User: The target is the FKBP-type PPIase domain of trigger factor from Mycoplasmoides gallisepticum.

Target sequence: GDIAFLDFSGEIDNKAFEGGKAKNYELEIGSNSFIPGFEDQMVGMKVGEKRDLNLTFPKDYHEKTYAGKPVLFKVKLNSIKEVQLP

Starting antibody Fv, numbered sequentially along each chain: VH: QVHLVQSGSELKKPGASVKVSCKASGYGLEINYIKWVRQAPGQGLEWMGWIQPDGESPAYAQGFTGRFVFSLDTSVDTAFLEISSLKTEDTGIYYCATRVYTEINPETHRYRFKDVWGRGTLVTVSS VL: QSVLTQPPSASGTPGQSVNISCSGSSSITYRPAIYWYQQLPGTAPKLLIYRDNLRFSGVPDRFSGSKSDTSASLAISGLRSEDEADYYCATVEIYPNRYLFGGGTKLTVL

Predicted complex (target, then binder):
């Protein structure tokens, strides 16, 4: 399993939101720790590439303020580490 | 190997403050983030949040956005948790944790990771 | 409101098998990976299973994880007295960017 190290910032209604930003976040590919579609829209990204991801929070998301809302994630892929399984 | 060395036990009165340290040491050290986890006596684990070396925005879990402050001093590779206006319900063990990657083959750039936890710092708040 | 629910206790005798469940109220469209931790008395938690069913380095193969749409299970076969510990499931969600622990299961080996 690969781990992507990425910067991201998220915007809802053109406004940044709390918890929607991180630097060098460790995303385990296949973990589905981001909202649905995030990893799919990263497909083909190269190290150093920046990409805008247009997604929607699930309607049953536990944070009601954001549930069902469109979100724009601006992502930069900093590095990938290929992790060998035990 | 990378170790997280936490400061010793603290005995405090309500209303006081405490600052717990978590020093990262070891060869090949690269700190990407430090997580903080609380465990009240006889209770489960409770994620408090995390901080990164850039320090731009510590992330706090719900319930930890007030009296709890994370900081990180990269000059000494030490994370800090400060709790102000201590309450008796703040009694518990406070862990720091991180993930460390080790390159197992430089030619293939393949890695393994370790989930590294400090031993915990007991903070007791009583009158 | 997002909660990972575990039974508060489980028990077995040496040599038996036990399953510890972990269930959540996640939607059918959002299924984050489940991690399992072991906490021996007086020690920090130790990662056992990551990404639902992958054993972490050094974990015996008698520990296994599985996951369905809304629940996960940690199975321990061939119970030993040293397996007596608290077990936590956990997951990571990007917003509000948190690590969520289940309430924990105290395993007693009689």
């Amino acid at each position: 399993g690969d781990i992507a190290f990425l910067d991201f910032s998220g915007e809802i209604d053109n406004k940044a939101f709390e918890g929607g930003k991180a630097k060098n976040y460790e995303l385990e590919i296949g973990s589905n720790s981001f909202i649905p579609g995030f990893e799919d829209q990263m497909v083909g990204m190269k190290v150093g590439e920046k990409r805008d991801l247009n997604l929607t929070f699930p309607k049953d998301y536990h944070e009601k303020t954001y549930a069902g809302k469109p979100v724009l994630f601006k992502v930069k892929l900093n590095s990938i580490k290929e992790v060998q399984l035990p | 190997q990378v170790h997280l060395v936490q400061s010793g036990s603290e005995l405090k009165k309500p209303g006081a403050s405490v600052k717990v340290s978590c020093k990262a040491s070891g060869y090949g050290l690269e700190i990407n983030y430090i997580k903080w986890v609380r465990q009240a006596p006889g209770q489960g684990l409770e994620w408090m949040g995390w901080i990164q070396p850039d320090g731009e925005s510590p992330a706090y879990a719900q319930g930890f956005t007030g009296r709890f402050v994370f900081s990180l001093d990269t000059s000494v590779d030490t994370a800090f948790l400060e709790i102000s206006s201590l309450k008796t319900e703040d009694t518990g063990i406070y862990y720091c944790a991180t993930r460390v990657y080790t390159e197992i083959n430089p030619e293939t750039h393949r890695y393994r990771f370790k989930d590294v936890w400090g031993r915990g710092t007991l903070v007791t708040v009583s009158s | 409101q997002s909660v990972l629910t575990q039974p508060p206790s489980a028990s077995g005798t040496p040599g038996q098998s036990v399953n510890i469940s972990c269930s959540g109220s996640s939607s059918i469209t959002y299924r984050p990976a489940i991690y399992w931790y072991q906490q021996l008395p007086g020690t920090a938690p130790k990662l056992l299973i990551y990404r639902d069913n992958l054993r972490f380095s050094g974990v015996p193969d008698r520990f296994s994880g599985s996951k369905s749409d809304t629940s996960a299970s940690l199975a321990i076969s061939g119970l030993r007295s040293e397996d007596e510990a608290d077990y936590y499931c956990a997951t990571v969600e990007i917003y509000p960017n948190r690590y969520l622990f289940g309430g924990g299961t105290k395993l007693t080996v009689l």

Advisor: All structures and binding changes discussed here are predictions, not measurements.

User: With H: and L: marking the heavy and light chains, and target residues unprefixed, what does H:Y111I + L:R51K do in the first round?

Advisor: Predicted affinity is essentially unchanged, so the starting design remains the parent sequence. In CDR-H3, H:I111 keeps the tyrosine's contact with K81 and backbone hydrogen bonds to E82 and Q84, and adds packing against F5 and V83. In CDR-L2, L:K51 still bonds to the I29 backbone but loses the arginine's contact with E28.

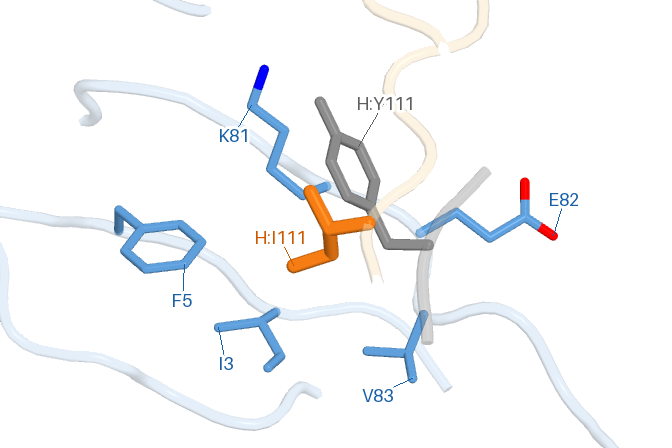
H:Y111I beside F5, K81, E82 and V83, with the old side chain gray, the new one orange and target residues blue. Here and below, any dashes link polar atoms that lie close in one sampled model; the text follows the consensus of the predictions, so the two can differ.

User: What about H:H109N + L:I94G?

Advisor: The pair outperforms in silico and becomes the parent sequence. In CDR-H3, H:H109 only grazes E82, whereas asparagine hydrogen-bonds to the I80 backbone and pairs its own backbone with that of E82. In CDR-L3, glycine gives up the isoleucine's packing against F8, Y25, S33 and F34 and its backbone bond to S33. The new bonds or the reduced bulk could explain the gain, but this round cannot separate them.

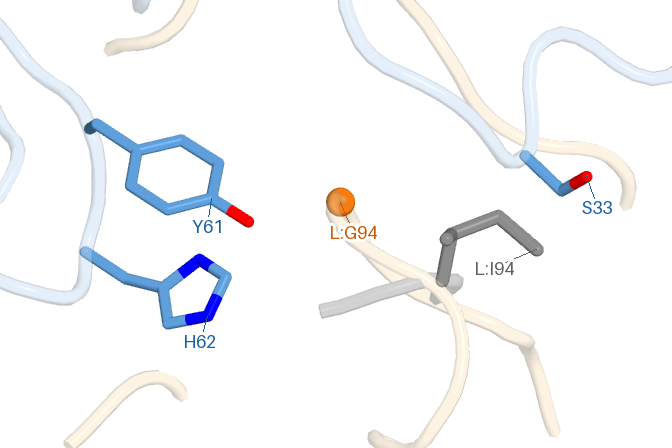
L:I94G near S33, Y61 and H62, with the old binder overlaid on the new pose.

User: How does L:P32S + L:L54I fare?

Advisor: Predicted affinity is higher, and both mutations carry forward. In CDR-L1, proline only brushes S31 and N32, while serine, which can donate hydrogen bonds, forms one with the N32 backbone. Neighboring L:R31 also gains contacts with N32 and P36. In CDR-L2, either side chain at L:54 rests against L85, so CDR-L1 is the likelier, though unproven, source of the gain.

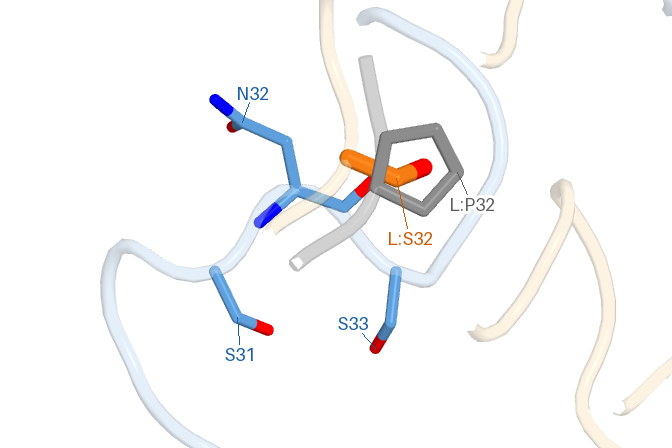
L:P32S beside S31, N32 and S33.

User: And L:R51H + L:E93Y?

Advisor: The calculation has no real preference, and the parent sequence stays. Histidine keeps the packing against G30 and S31 but loses the longer arginine's hydrogen bonds to the I29 and G30 backbones. In CDR-L3, L:E93 lies against H62, whereas tyrosine only skims the surface. A new bond from L:R98 to H62 may offset these losses.

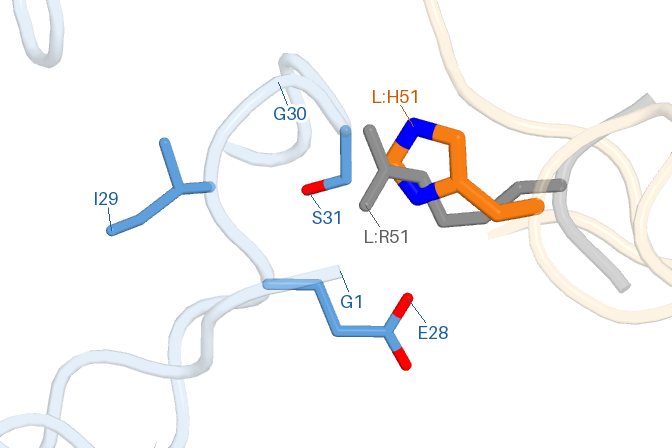
L:R51H beside E28, I29, G30 and S31.

User: What happens with H:Y101V + L:S32Y?

Advisor: This is a far poorer predicted binder and is dropped. In CDR-H3, H:Y101 spreads its ring across I3, F5, E26 and K81 and hydrogen-bonds to E26, while the short valine makes no lasting contact. L:Y32 trades serine's bond to the N32 backbone for packing against N32 and S33. Vacating the I3 and F5 patch looks costly, although both mutations may contribute.

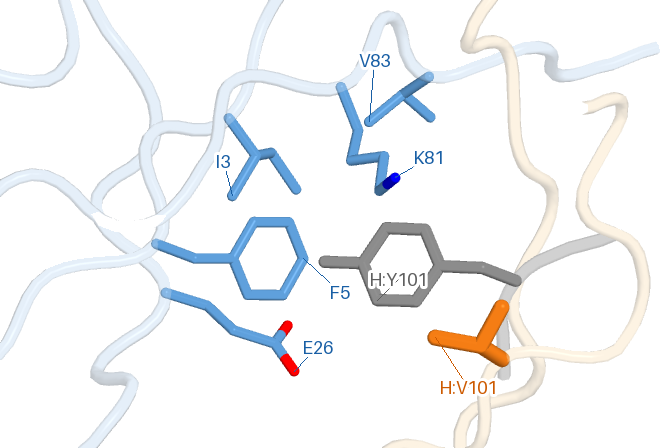
H:Y101V with I3, F5, E26, K81 and V83.

User: What does L:P96R + L:R98L do?

Advisor: It performs about like the parent sequence in silico and is not kept. In CDR-L3, L:P96 touches F8 and F34, whereas arginine hydrogen-bonds to Y61 and lies against Y66. Leucine at L:98 loses the contact that arginine makes there with H62. The mutations could be individually neutral or could cancel.

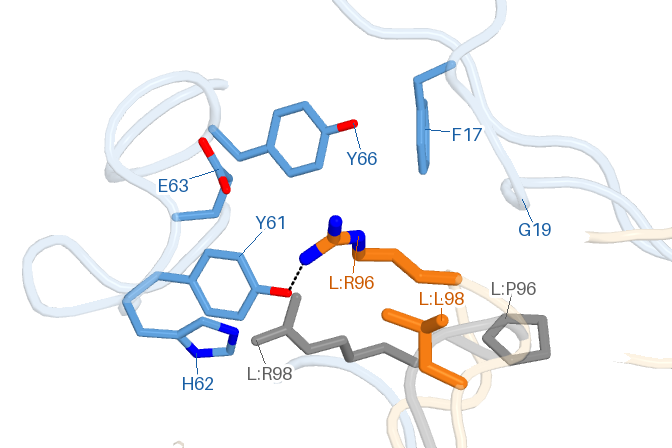
L:P96R + L:R98L near Y61, H62, E63 and Y66, with the old binder overlaid on the new pose.

User: How about H:Y33S?

Advisor: Predicted affinity holds about level, and the parent sequence stays. This CDR-H1 tyrosine leans against E26, which serine hardly reaches, and neighboring H:N32 loses its bond to the N24 backbone. The ring apparently contributes little overall despite touching the target.

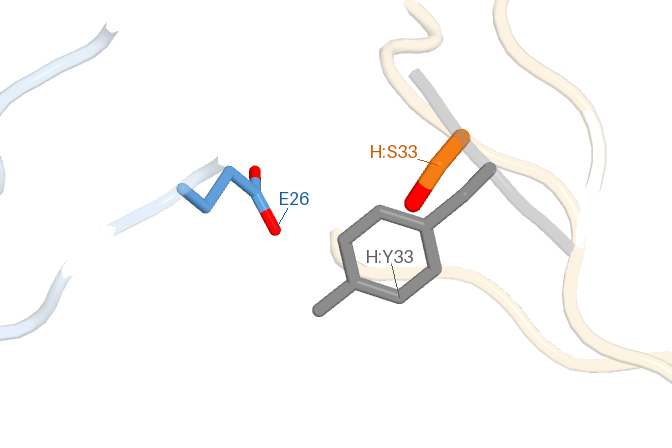
H:Y33S beside E26.

User: What comes of H:Y101F + H:Y111P?

Advisor: The calculation strongly disfavors it, so it is discarded. H:F101 still covers I3, F5 and K81 but, lacking a hydroxyl, loses the bond to E26. H:P111 loses the tyrosine's backbone bonds to E82 and Q84, and the pairing of H:N109 with E82 also disappears. Proline has no backbone NH and restricts the chain's shape, so it plausibly disrupts this strand-like pairing, though its share of the loss is not isolated.

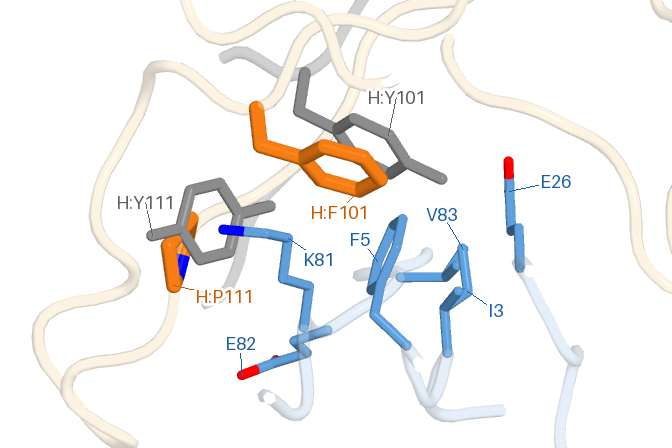
H:Y101F + H:Y111P with I3, F5, E26, K81 and E82.

User: And H:R99Y + L:Y35L?

Advisor: Predicted affinity is much lower, and neither mutation is kept. Both original residues hold E28: H:R99 in CDR-H3 through a salt bridge, and L:Y35 in CDR-L1 through a hydrogen bond and packing. Neither replacement engages it. L:R51 picks up a salt bridge to E28 while losing contacts with G30 and S31, which seems a poor substitute for the two original partners.

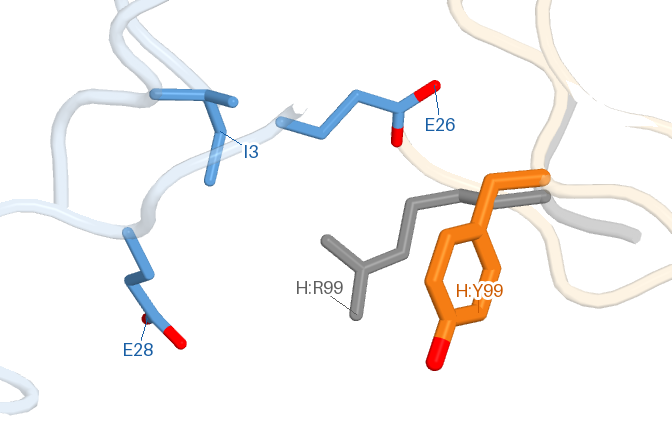
H:R99Y near I3, E26 and E28.

User: What does L:P96R do alone?

Advisor: It gives a better predicted binder and joins the parent sequence. In place of proline's contacts with F8 and F34, arginine lies against F17 and Y66 and forms a salt bridge with E63. A long, positively charged side chain suits aromatic rings beside an acid. Since the same mutation brings no gain alongside L:R98L, that partner appears to cancel the benefit.

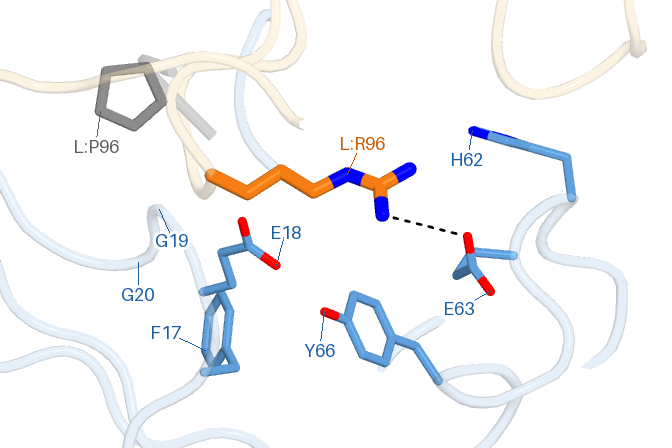
L:P96R near F17, E63 and Y66, with the old binder overlaid on the new pose.

User: How does H:Y33F + L:R51L compare?

Advisor: It underperforms in silico and is set aside. H:F33 touches E26 as the tyrosine does. L:L51 packs against E28 and S31, but its hydrocarbon side chain cannot reproduce arginine's bonds to the I29 and G30 backbones. The earlier histidine variant loses those bonds without a net penalty, so they are an incomplete explanation. Salt bridges lost from H:R99 to E26 and from H:R110 to E82 may also matter.

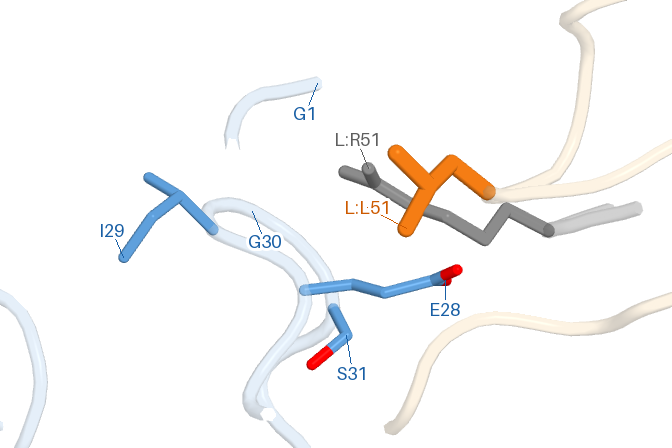
L:R51L beside E28, I29, G30 and S31.

User: What about L:I28F + L:F56P?

Advisor: This is expected to be a stronger binder and becomes the parent sequence. In CDR-L1, isoleucine touches only H62, while the broader phenylalanine reaches S33, Y61 and H62. Nearby, L:V3 gains contact with H62 and L:S26 with D60. In CDR-L2, L:56 scarcely meets P86 before or after. The contacts point toward the added aromatic packing, though an indirect effect of proline remains possible.

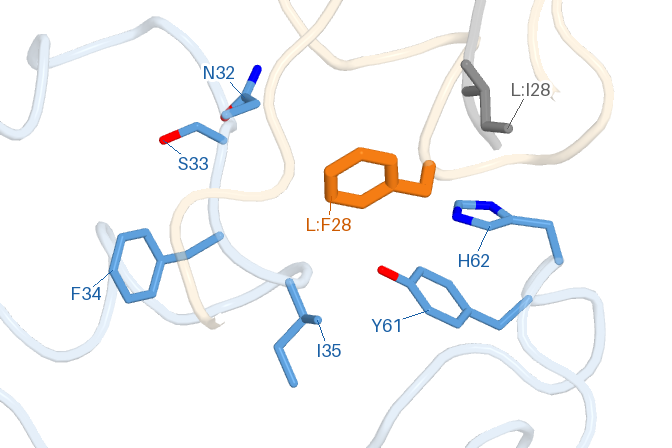
L:I28F near S33, Y61 and H62, with the old binder overlaid on the new pose.

User: What is the effect of L:G94E?

Advisor: Predicted affinity falls sharply, so glycine stays. In the current parent sequence, L:G94 shares a backbone hydrogen bond with S33. Glutamate instead bonds to Y25 and S33 and presses against F34, but L:S26 loses its contacts with D60 and H62, and H:Y60 its bond to E18. Fitting a charged side chain beside these aromatic residues may displace other parts of the interface.

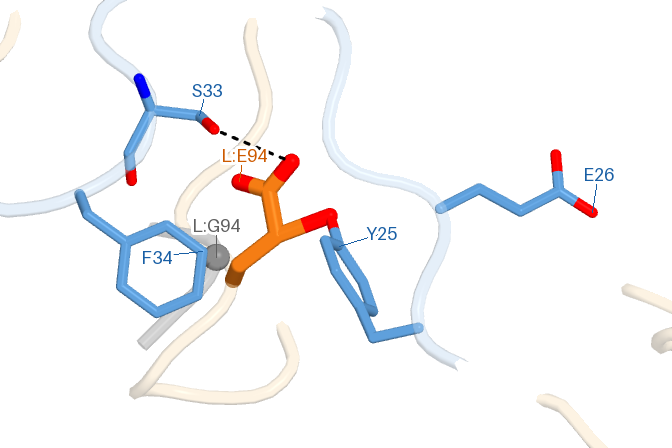
L:G94E beside Y25, S33 and F34.

User: And L:G94Y?

Advisor: It underperforms by a wide margin in silico and is dropped. Tyrosine preserves the backbone bond to S33 and adds packing against Y25, S33 and F34, yet contacts elsewhere with E18, D60 and H62 disappear. Because an uncharged residue also fares badly, bulk or the loss of glycine's backbone freedom is a likelier cause than charge alone.

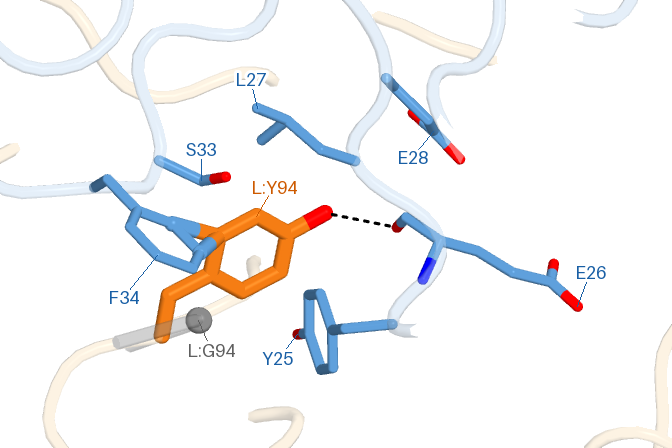
L:G94Y beside Y25, S33 and F34.

User: How does H:R112K + L:R96P turn out?

Advisor: It is expected to be a weaker binder, and the parent sequence stands. In CDR-H3, H:112 makes only glancing contact with either side chain. Restoring proline at L:96 keeps contact with Y66 but removes the F17 packing and the E63 salt bridge, and L:Y95 loses its bond to Y61. This agrees with the benefit of L:P96R alone.

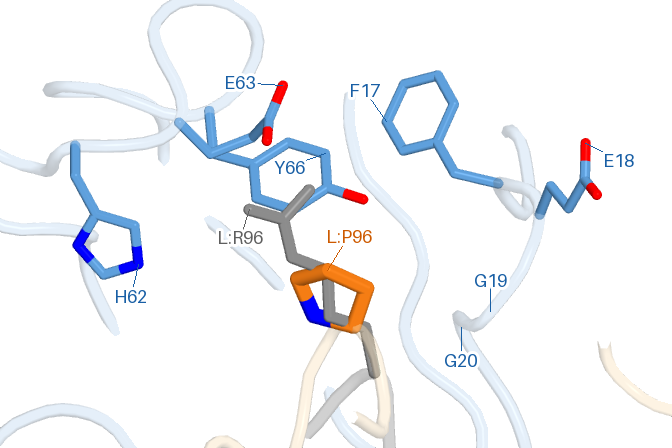
L:R96P near F17, E63 and Y66.

User: What does H:Y101F + H:K114S give?

Advisor: Predicted affinity is lower, so neither is kept. H:F101 retains all the tyrosine's packing and adds V83, but loses the hydrogen bond to E26. H:114, also in CDR-H3, has no persistent target contact as lysine or serine. The missing hydroxyl is the most direct explanation, although H:K114S could affect the loop's shape.

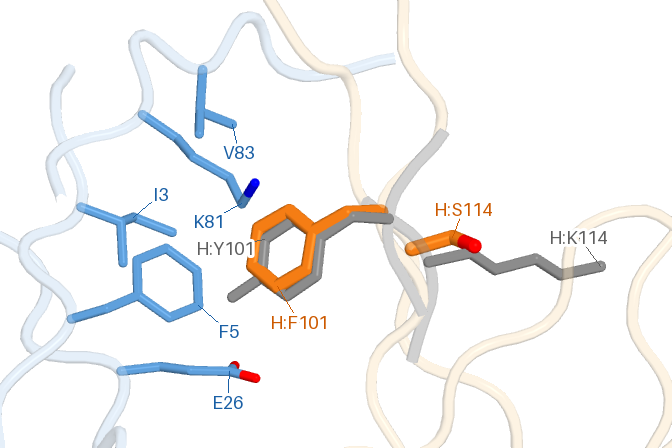
H:Y101F + H:K114S with I3, F5, E26, K81 and V83.

User: What about L:V92Y + L:G94D?

Advisor: The pair is heavily disfavored by the calculation and is discarded. In CDR-L3, tyrosine at L:92 touches S33 just as valine does. L:D94 exchanges glycine's backbone bond to S33 for bonds to Y61 and H62, while heavy-chain contacts with E18, A22 and E82 are lost. This fits a preference for glycine, though the larger L:Y92 may contribute.

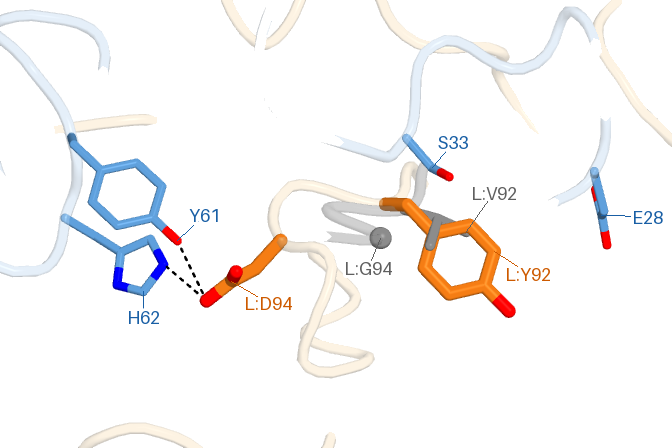
L:V92Y + L:G94D near S33, Y61 and H62, with the old binder overlaid on the new pose.

User: And H:R99Y + L:R96F?

Advisor: The result is a much poorer predicted binder and is not kept. H:Y99 again loses the salt bridge to E28. L:F96 nestles among F17, F57, Y61 and Y66 and gains a backbone bond with G19, but gives up the salt bridge to E63. The extra aromatic packing apparently cannot make up for two lost charge pairs.

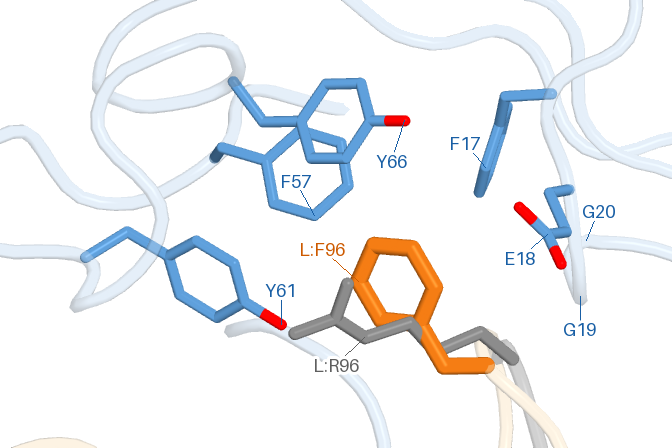
L:R96F with F17, G19, F57, Y61 and Y66.

User: Which design is best overall?

Advisor: It carries H:H109N + L:I28F + L:P32S + L:L54I + L:F56P + L:I94G + L:P96R. Its predicted affinity is far higher than that of the starting design, and its interface is modelled with confidence.

Final sequence: VH: QVHLVQSGSELKKPGASVKVSCKASGYGLEINYIKWVRQAPGQGLEWMGWIQPDGESPAYAQGFTGRFVFSLDTSVDTAFLEISSLKTEDTGIYYCATRVYTEINPETNRYRFKDVWGRGTLVTVSS VL: QSVLTQPPSASGTPGQSVNISCSGSSSFTYRSAIYWYQQLPGTAPKLLIYRDNIRPSGVPDRFSGSKSDTSASLAISGLRSEDEADYYCATVEGYRNRYLFGGGTKLTVL

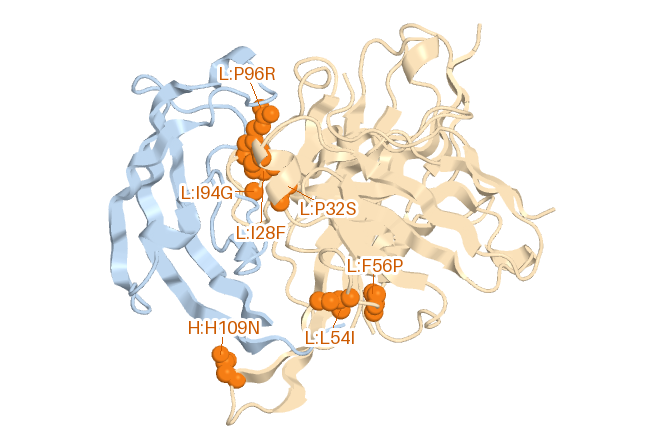
The whole final complex, with the target pale blue, the binder pale orange and side chains that differ from the start as orange spheres.

User: What does this target want from a binder?

Advisor: The predictions favor positive charges and hydrogen-bond donors facing the target's glutamates. The clearest case is L:R96, which pairs with E63 beside F17 and Y66. Paired mutations also support keeping H:R99 and L:Y35 on E28, and H:Y101, whose ring covers I3 and F5 while its hydroxyl reaches E26.

The favored models pair backbones with the target too: H:N109 with E82, H:Y111 with E82 and Q84, and L:G94 with S33. Aromatic packing comes from L:F28 against Y61 and H62, and from L:Y95 amid F17, F34, F57, Y61, Y66 and F73, although L:Y95 is never varied. A small polar residue appears to suit L:32 and a basic or polar one L:51, while H:33 tolerates losing its ring.

The predictions argue against proline at H:111, against removing the ring or hydroxyl of H:Y101, and against taking away the partners of E28 and E63. Most directly, they favor keeping glycine at L:94, where bulky or acidic replacements add local contacts yet sharply lower predicted affinity.